Side-chain swaps in an antibody Fv against an ArsR/SmtB family regulator

The target is a metalloregulator ArsR/SmtB family transcription factor from Pseudomonadota: MDMKQMEKNSAQAVTVLKAMANERRLQILCLLLETELSVGQLSQQLDLSQSALSQHLAWLRRDGLVDTRKEAQTVYYSLKSREVKALIAVLHQLYCE

The starting Fv, numbered sequentially along each chain, is: VH: QVQLQQSGAELVRPGTSVKISCKASGYNFIRYSMGWVKQRPGHGLEWIGDILPGIGLTNYNEKFKGKATLTADTSSSTAYMQLSSLTSEDSAVYFCATGKLSLKYWGQGTTLTVSS VL: DIQMTQSSSSFSVSLGDRTTITCKASEDVYGVVAWFQQKPGNAPRLLISGFGRLQTGVPSRFSGSGSGKDYTLSITSLQTEDVATYYCQQSLVKPVTFGGGTKLEIK

This is the structural model for those sequences.
């Protein structure tokens, strides 16, 4: 891997790490590890207001950690990539299992 | 300690349905998915699907949609799998298993025999 | 769906030898591969969870490695109790899929 690619990869990784550096955002990402979930489903699981949850989801979406899909009137969130899934999986293995 | 206790062996006729239970203890039942796995003699392991009991959310392997129905009763910490329209190809050992990414804890298995 | 392929259906190995069991994914699974041991009449036993993590109570002669699409389970100093069938599994993408299994036998 040359130096230009290392710098680009480091910037991308730092963006992901910064977005994850919050207890609530990390909890959201862990819930999404298995399946997509709506804001209501996430709110129920985390005991958070939908407005507080929406702010965290907006951060995660802005920084490329989650994607959205609409079905009828409901918006579902999912982890954006297999790379994000794999990172959350390793954190779960180290700290939650 | 985590334990998954499955209902006993079933001998049933083709065309009927059966419901296999998996009673969980020793962990937070509503926070972890319960998966179901099929194993026929001489065959490998097939993931059927899972259920997240806290919200009732199910994921099915497409191969088993219409065959398997997964439910959970949070008050009794029991997961269920119903298999419908049984044929001889449904004769197998069925396991429940739990864990977030890895199926760490397994039930003892339930043998289903579909016989005419 | 991601296929997990174990190219060998069985091995015969001498006691005390080292052996490896291989598993190839049809797509990159980023290390989210688990290994199970199953003896006749029993449920599968998780040996190695994702990223090569050895499970509590599993002997240290077992190890998992690999990246991308190619993963291995290594057993050093084979013991008689290691006679079993071994399955790999990916759980990065649903449906969760298993390899076809590799039966380990003693010469």
């Amino acid at each position: 891997m040359d130096m230009k690619q290392m710098e680009k990869n480091s910037a991308q990784a730092v963006t992901v790490l910064k977005a994850m550096a919050n207890e609530r955002r990390l909890q959201i990402l862990c819930l999404l590890l298995e399946t997509e979930l709506s804001v209501g489903q996430l709110s129920q699981q985390l005991d958070l207001s939908q407005s507080a949850l929406s702010q965290h989801l907006a951060w995660l979406r802005r920084d490329g950690l989650v994607d959205t899909r609409k079905e009828a009137q409901t918006v579902y969130y999912s982890l954006k990539s297999r790379e994000v899934k794999a990172l959350i999986a390793v954190l779960h293995q180290l700290y939650c299992e | 300690q985590v334990q998954l206790q499955q209902s006993g062996a079933e001998l049933v006729r083709p065309g009927t349905s059966v419901k296999i239970s998996c009673k969980a203890s020793g962990y937070n039942f509503i926070r972890y998915s319960m998966g179901w796995v099929k194993q026929r003699p001489g065959h490998g392991l097939e993931w059927i699907g899972d259920i997240l009991p806290g919200i009732g959310l199910t994921n099915y392997n497409e191969k088993f949609k219409g065959k398997a129905t997964l439910t959970a009763d949070t008050s009794s910490s029991t997961a269920y799998m119903q298999l419908s329209s049984l044929t001889s190809e449904d004769s197998a050992v069925y396991f429940c298993a739990t864990g977030k990414l890895s199926l760490k804890y397994w039930g003892q298995g339930t043998t289903l025999t579909v016989s005419s | 769906d991601i296929q997990m392929t174990q190219s060998s259906s069985s091995f015969s190995v001498s006691l005390g030898d080292r052996t490896t069991i291989t598993c190839k994914a049809s797509e990159d699974v980023y290390g989210v591969v688990a290994w199970f041991q199953q003896k006749p009449g029993n449920a599968p036993r998780l040996l190695i969870s994702g990223f090569g993590r050895l499970q509590t109570g599993v002997p240290s002669r077992f190890s998992g490695s690999g990246s991308g699409k190619d993963y291995t389970l290594s057993i050093t100093s084979l013991q008689t109790e290691d006679v079993a069938t071994y399955y790999c599994q990916q759980s990065l993408v649903k449906p969760v899929t298993f390899g076809g299994g590799t039966k380990l036998e003693i010469k």

Nothing here is measured in a laboratory: every structure and every effect is a computed prediction.

The first design combines VL Y30K, V32L and R53K. Initially, VL Tyr30 lies against the target's Arg82, Glu83 and Ala86 (residues without a chain label are the target's throughout) and hydrogen-bonds to Glu83. VL Val32 touches Ala86, and VL Arg53 bonds to the Gln93 backbone. The design is flagged as probably tighter than the start. VL Lys30 forms a salt bridge with Glu83, VL Leu32 reaches Ala89, and VL Lys53 keeps the backbone bond. Charge pairing and longer nonpolar reach may both help, though neither is isolated. This becomes the parent sequence, on which further swaps are made.

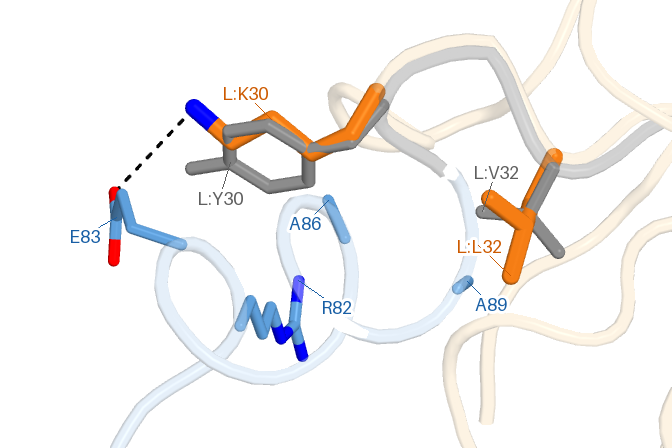
VL Y30K and V32L near Arg82, Glu83, Ala86 and Ala89, with old side chains gray, new ones orange and target residues blue. In every panel, a dashed line is a polar contact in that particular model; some don't hold up in repeat predictions, and the text doesn't count them.

VH R31K replaces an arginine that only grazes Gln45. In silico, affinity is on par with the parent sequence, which is retained. The lysine finds no lasting contact, suggesting a peripheral position.

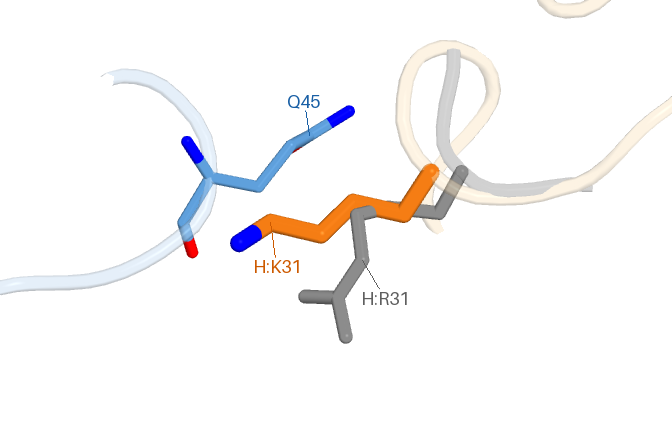
VH R31K near Gln45.

VH L57V shortens a side chain resting on Thr35. Relative to the parent sequence, predicted binding improves, and the swap is kept. Valine still meets Thr35, while VH Ile55 gains contact with Gln44 and Gln45. The smaller residue may let this loop settle closer.

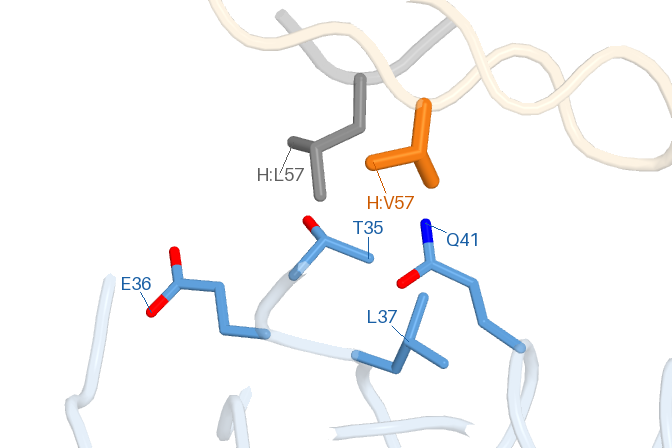
VH L57V with Thr35, Glu36, Leu37 and Gln41.

VL L32P, S49Y and F51Y alter a leucine on Ala89, a serine skimming Gln93 and a phenylalanine covering Ala89 and Val90. The set is likely a setback and is dropped. VL Tyr49 reaches Glu97 and VL Tyr51 bonds to the Ala86 backbone, but Ala89 loses close contact with both VL positions 32 and 51. Uncovering it, or constraining the loop with proline, could be the cost.

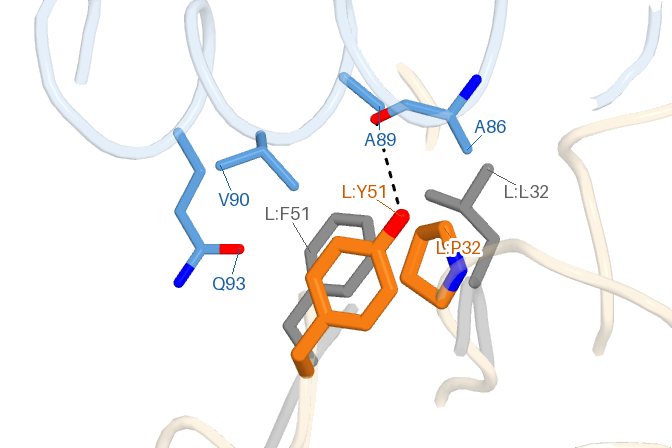
VL F51Y and L32P with Ala86, Ala89, Val90 and Gln93.

VH N59R accompanies VL F51Q and L92D. The asparagine hydrogen-bonds to Thr35, the phenylalanine covers Ala89 and Val90, and the leucine lies along Arg82 and Lys85. This design is flagged as probably far looser than the parent sequence and is set aside. VL Asp92 gains a salt bridge with Arg82 and VH Arg59 bonds to the Glu34 backbone, but VL Lys94 loses its own bond there, and both VL Gln51 and VL Leu32 miss Ala89. The new charge pair apparently cannot repay these losses.

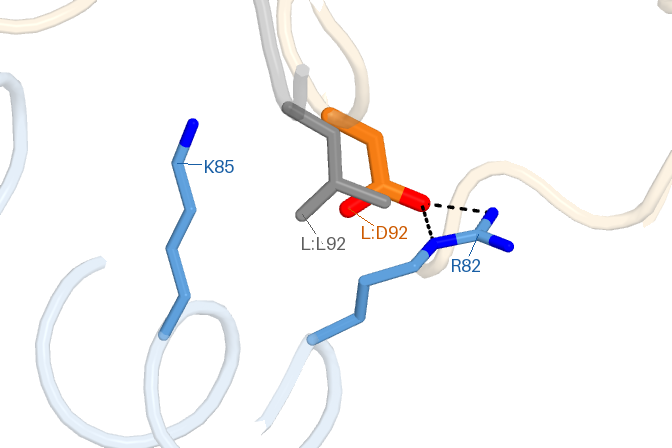
VL L92D with Arg82 and Lys85.

VH I55V trims an isoleucine touching Gln41, Gln44 and Gln45, while VL F51Y and L92I change the residues over Ala89 and Val90 and along Arg82 and Lys85. Computed affinity matches the parent sequence, which stays. All three replacements preserve those contacts, which may explain the tolerance. Added hydrogen bonds, including one from VL Tyr51 to the Ala86 backbone, bring no evident benefit.

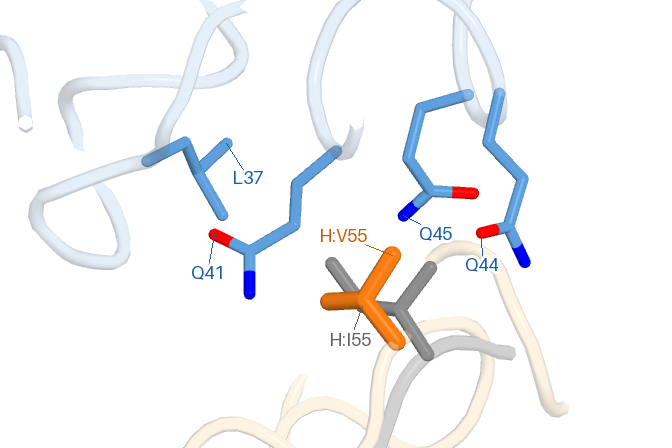
VH I55V with Leu37, Gln41, Gln44 and Gln45.

VH I30L and I55R come with VL S49L. VH Ile30 brushes Gln45, VH Ile55 spans Gln41, Gln44 and Gln45, and VL Ser49 skims Gln93. Relative to the parent sequence, modelled binding deteriorates sharply, and the swaps are discarded. Both leucines gain contacts, but VH Arg55 holds only Gln41. A long, charged side chain may fit this patch poorly, although it is not tested alone.

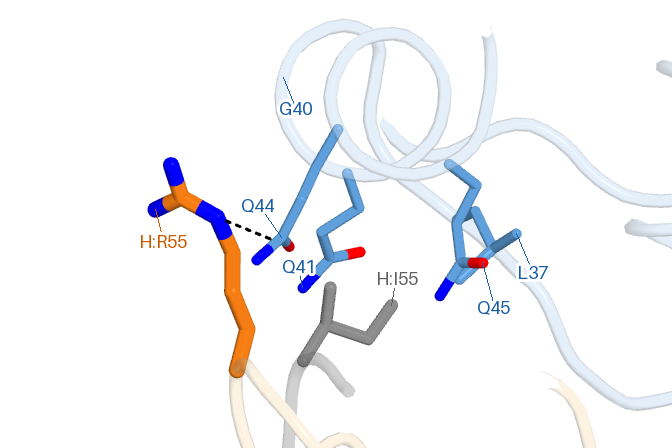
VH I55R with Leu37, Gly40, Gln41, Gln44 and Gln45.

VH R31K is tried on the current parent sequence, where the arginine has no stable partner. It is likely a wash and is not adopted. The lysine also stays clear of the target, and a new contact between VH Val57 and Leu37 makes no apparent difference.

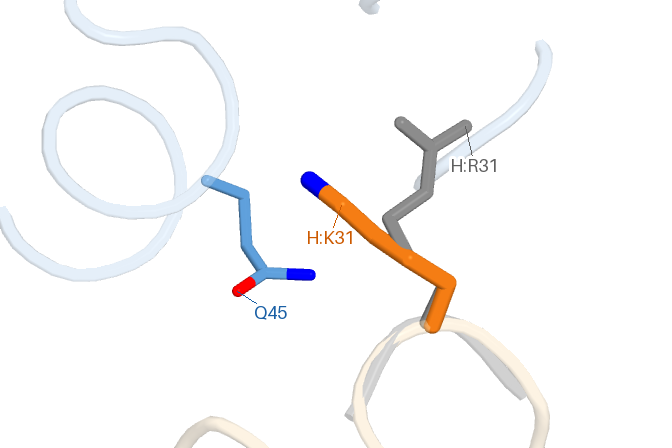
VH R31K beside Gln45.

VH S33A removes the hydroxyl from a serine at the edge of Glu34. It is flagged as probably indistinguishable from the parent sequence, which stands. Alanine is equally marginal. VH Lys100 gains a salt bridge to Glu34 as VH Leu101 loses its backbone bond to it, and these changes may cancel.

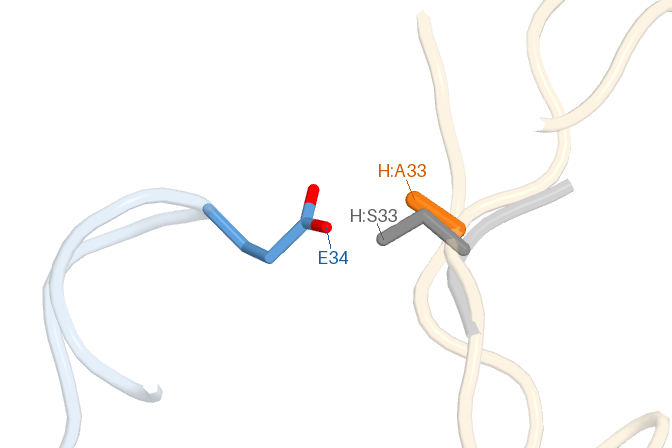
VH S33A beside Glu34.

VH L101D joins VL F51M and L92W. VH Leu101 sits against Leu33, Glu34 and Ala89, VL Phe51 against Ala89 and Val90, and VL Leu92 against Arg82 and Lys85. In silico, affinity declines steeply, so the parent sequence is kept. VH Asp101 leaves the leucine's site and only grazes His92, Gln93 and Glu97, while VL Met51 loses Ala89 and VL Trp92 loses Arg82. A carboxylate is plausibly unwelcome in a nonpolar site beside Glu34, though all three swaps may contribute.

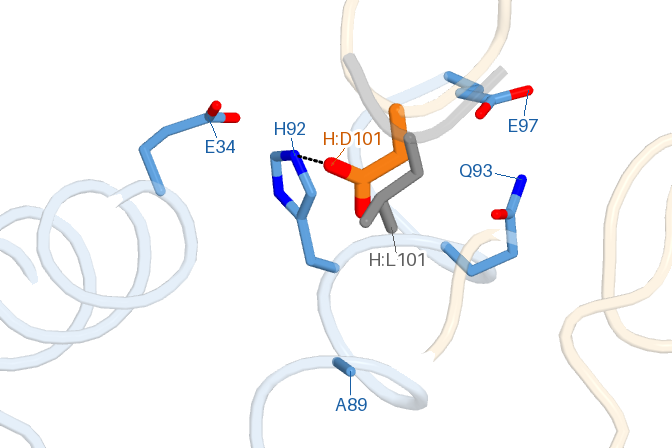
VH L101D with Glu34, Ala89, His92, Gln93 and Glu97, the old binder laid onto the new pose.

VH S33Q and I55V are combined with VL V96Y. The serine hardly reaches Glu34, the isoleucine spans Gln41, Gln44 and Gln45, and VL Val96 has no consistent contact. Relative to the parent sequence, predicted binding improves, and all three are carried forward. VL Tyr96 hydrogen-bonds to both Glu34 and Lys85, whereas VH Gln33 remains marginal and VH Val55 keeps Gln41 and Gln44. The tyrosine's reach to two charged side chains is a plausible explanation, but no design isolates it.

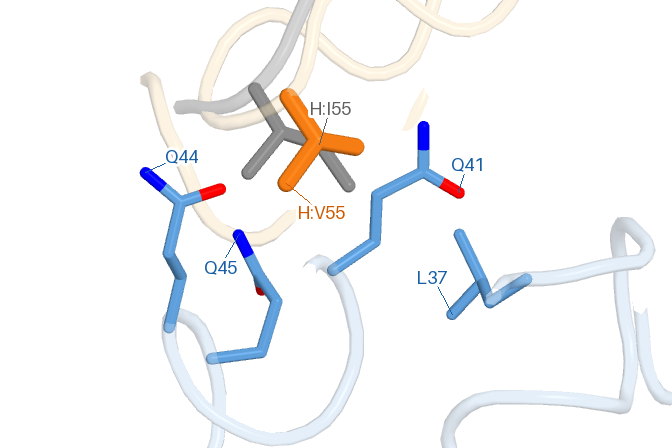
VH I55V among Leu37, Gln41, Gln44 and Gln45.

VH L101I, with VL F51Y and L92F, changes the leucine on Leu33, Glu34 and Ala89, the ring now on Ala89, Val90 and Gln93, and the leucine on Arg82 and Lys85. The combination is likely a setback and is not kept. VH Ile101 adds His92 and VL Phe92 adds Ala86, but VL Tyr51 leaves Ala89 and VL Lys30 loses its salt bridge with Glu83. The altered shapes may shift VL along this helix.

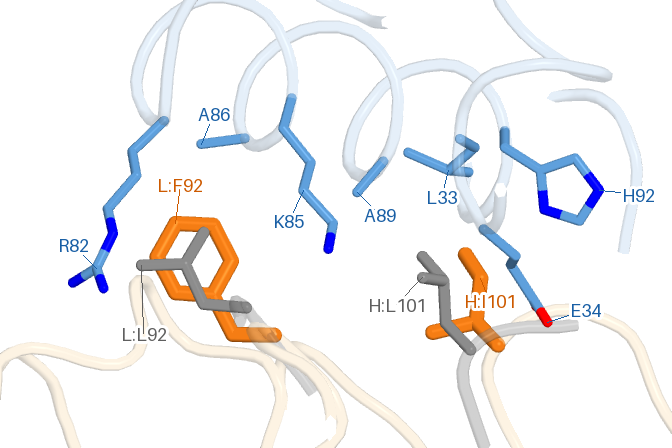
VH L101I and VL L92F with Leu33, Glu34, Arg82, Lys85, Ala86, Ala89 and His92.

VH N59D and L101N, with VL L92V, replace the asparagine bonded to Thr35, the leucine on Leu33, Glu34 and Ala89, and the leucine on Arg82 and Lys85. The design is flagged as probably much looser than the parent sequence and is dropped. It cannot be placed reliably on the target, so contacts offer no explanation. On chemical grounds, an extra acid near Glu34 and a polar residue in a nonpolar site could both hurt.

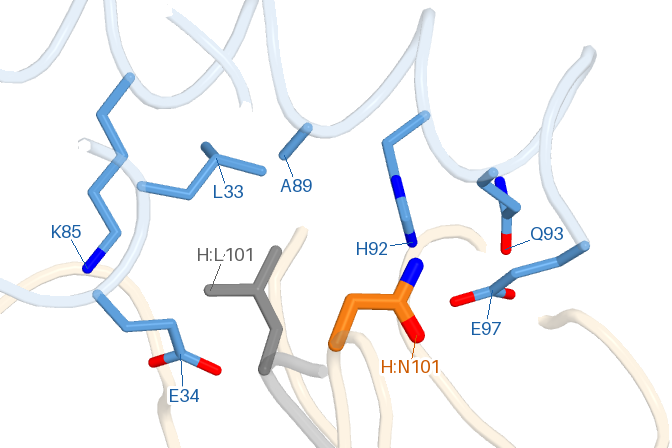
VH L101N near Leu33, Glu34, Ala89 and His92, the variant laid onto the earlier design's pose.

VH G54L and K100R come with VL G50N. VH Gly54 skirts Gln44 and Gln45, and VL Gly50 skirts Gln93. VH Lys100 bonds to the Cys30 backbone and touches Leu33, Glu34 and His92. Computed affinity is level with the parent sequence, which remains. VH Leu54 rests on both glutamines, VH Arg100 keeps only Leu33 and His92, and VL Asn50 adds little, so gains may offset losses.

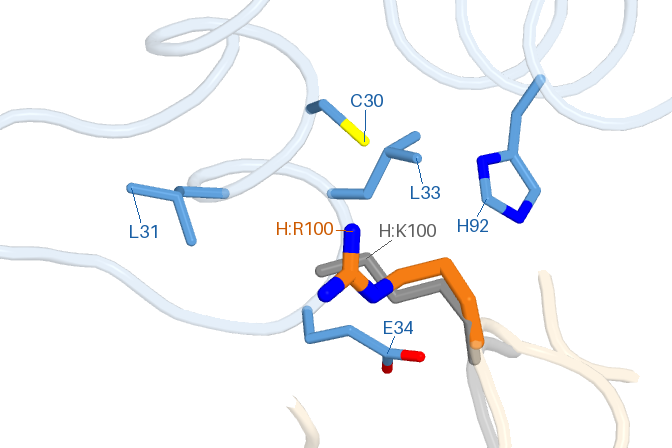
VH K100R with Cys30, Leu31, Leu33, Glu34 and His92.

VH L101Y, alone, enlarges the leucine lying against Leu33, Glu34 and Ala89. Relative to the parent sequence, predicted binding deteriorates, and the leucine stays. Tyrosine keeps those contacts and adds Lys85, but VH Lys100 loses Cys30 and Leu33, and VL Ser91 loses its backbone bond to Lys85. The ring seems to crowd its neighbors.

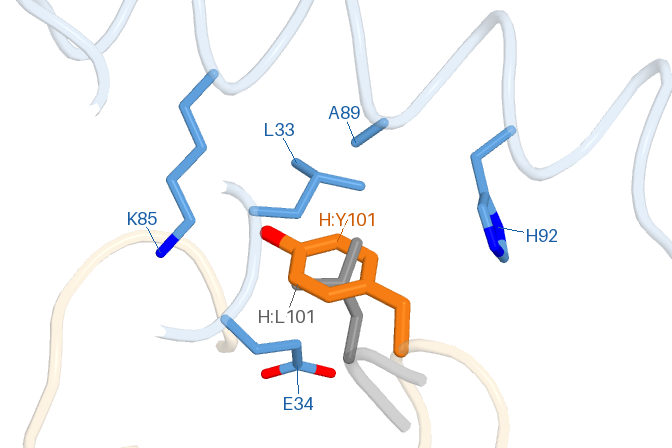
VH L101Y with Leu33, Glu34, Lys85, Ala89 and His92.

VH R31K is made again, with the arginine lightly touching Gln45. It is likely a wash, leaving the parent sequence unchanged. The lysine bonds to the Gln45 backbone, but such a bond at the rim probably gains little over one to water.

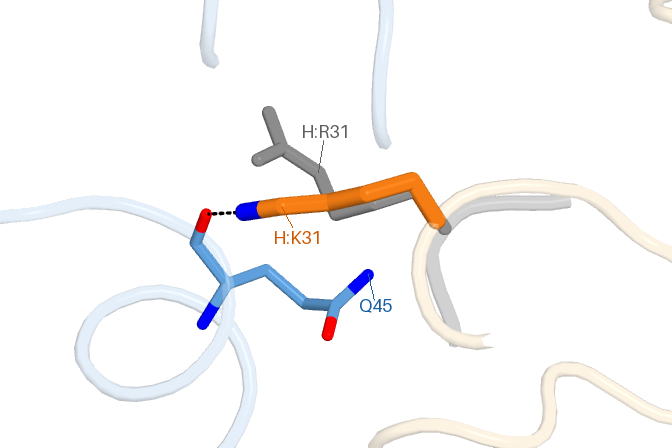
VH R31K next to Gln45.

The best design overall carries VH S33Q, I55V and L57V with VL Y30K, V32L, R53K and V96Y. It has a confidently modelled interface and is predicted to bind far better than the start: VH: QVQLQQSGAELVRPGTSVKISCKASGYNFIRYQMGWVKQRPGHGLEWIGDILPGVGVTNYNEKFKGKATLTADTSSSTAYMQLSSLTSEDSAVYFCATGKLSLKYWGQGTTLTVSS VL: DIQMTQSSSSFSVSLGDRTTITCKASEDVKGLVAWFQQKPGNAPRLLISGFGKLQTGVPSRFSGSGSGKDYTLSITSLQTEDVATYYCQQSLVKPYTFGGGTKLEIK

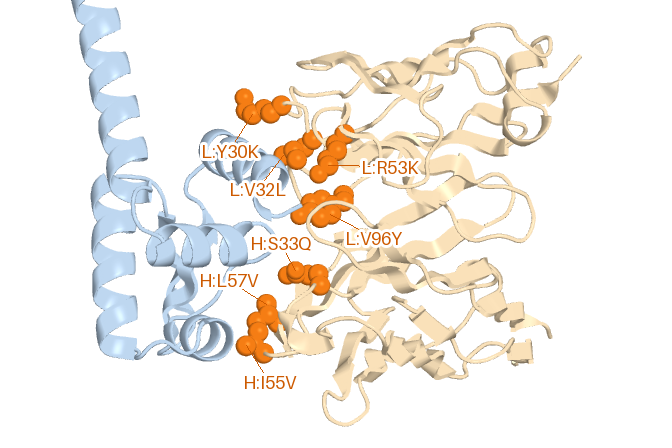
The final complex, with the target pale blue, the binder pale orange and side chains that differ from the start as orange spheres.

Against this target, the predictions favor a closely fitted nonpolar center surrounded by polar partners. At the center, leucine at VH 101 meets Leu33 and Ala89, leucine at VL 32 also covers Ala89, and an aromatic ring at VL 51 spans Ala89 and Val90. Around it, VL Lys30 pairs with Glu83, VL Glu27 pairs with Arg82, VL Tyr96 bridges Glu34 and Lys85, VH Lys100 reaches the Cys30 backbone, and VH Asn59 bonds to Thr35. Aliphatic residues suit the flanks: valine at VH 57, valine or isoleucine at VH 55, and leucine or isoleucine at VL 92. Arginine and lysine serve equally at VH 31.

The predictions disfavor tyrosine at VH 101. Less certainly, because the swaps come in groups, they also disfavor small polar residues there, proline at VL 32, loss of the ring at VL 51, acidic or aromatic residues at VL 92, and arginine at VH 55. An added hydrogen bond or salt bridge is not expected to pay if the design also uncovers Ala89 or displaces established neighbors.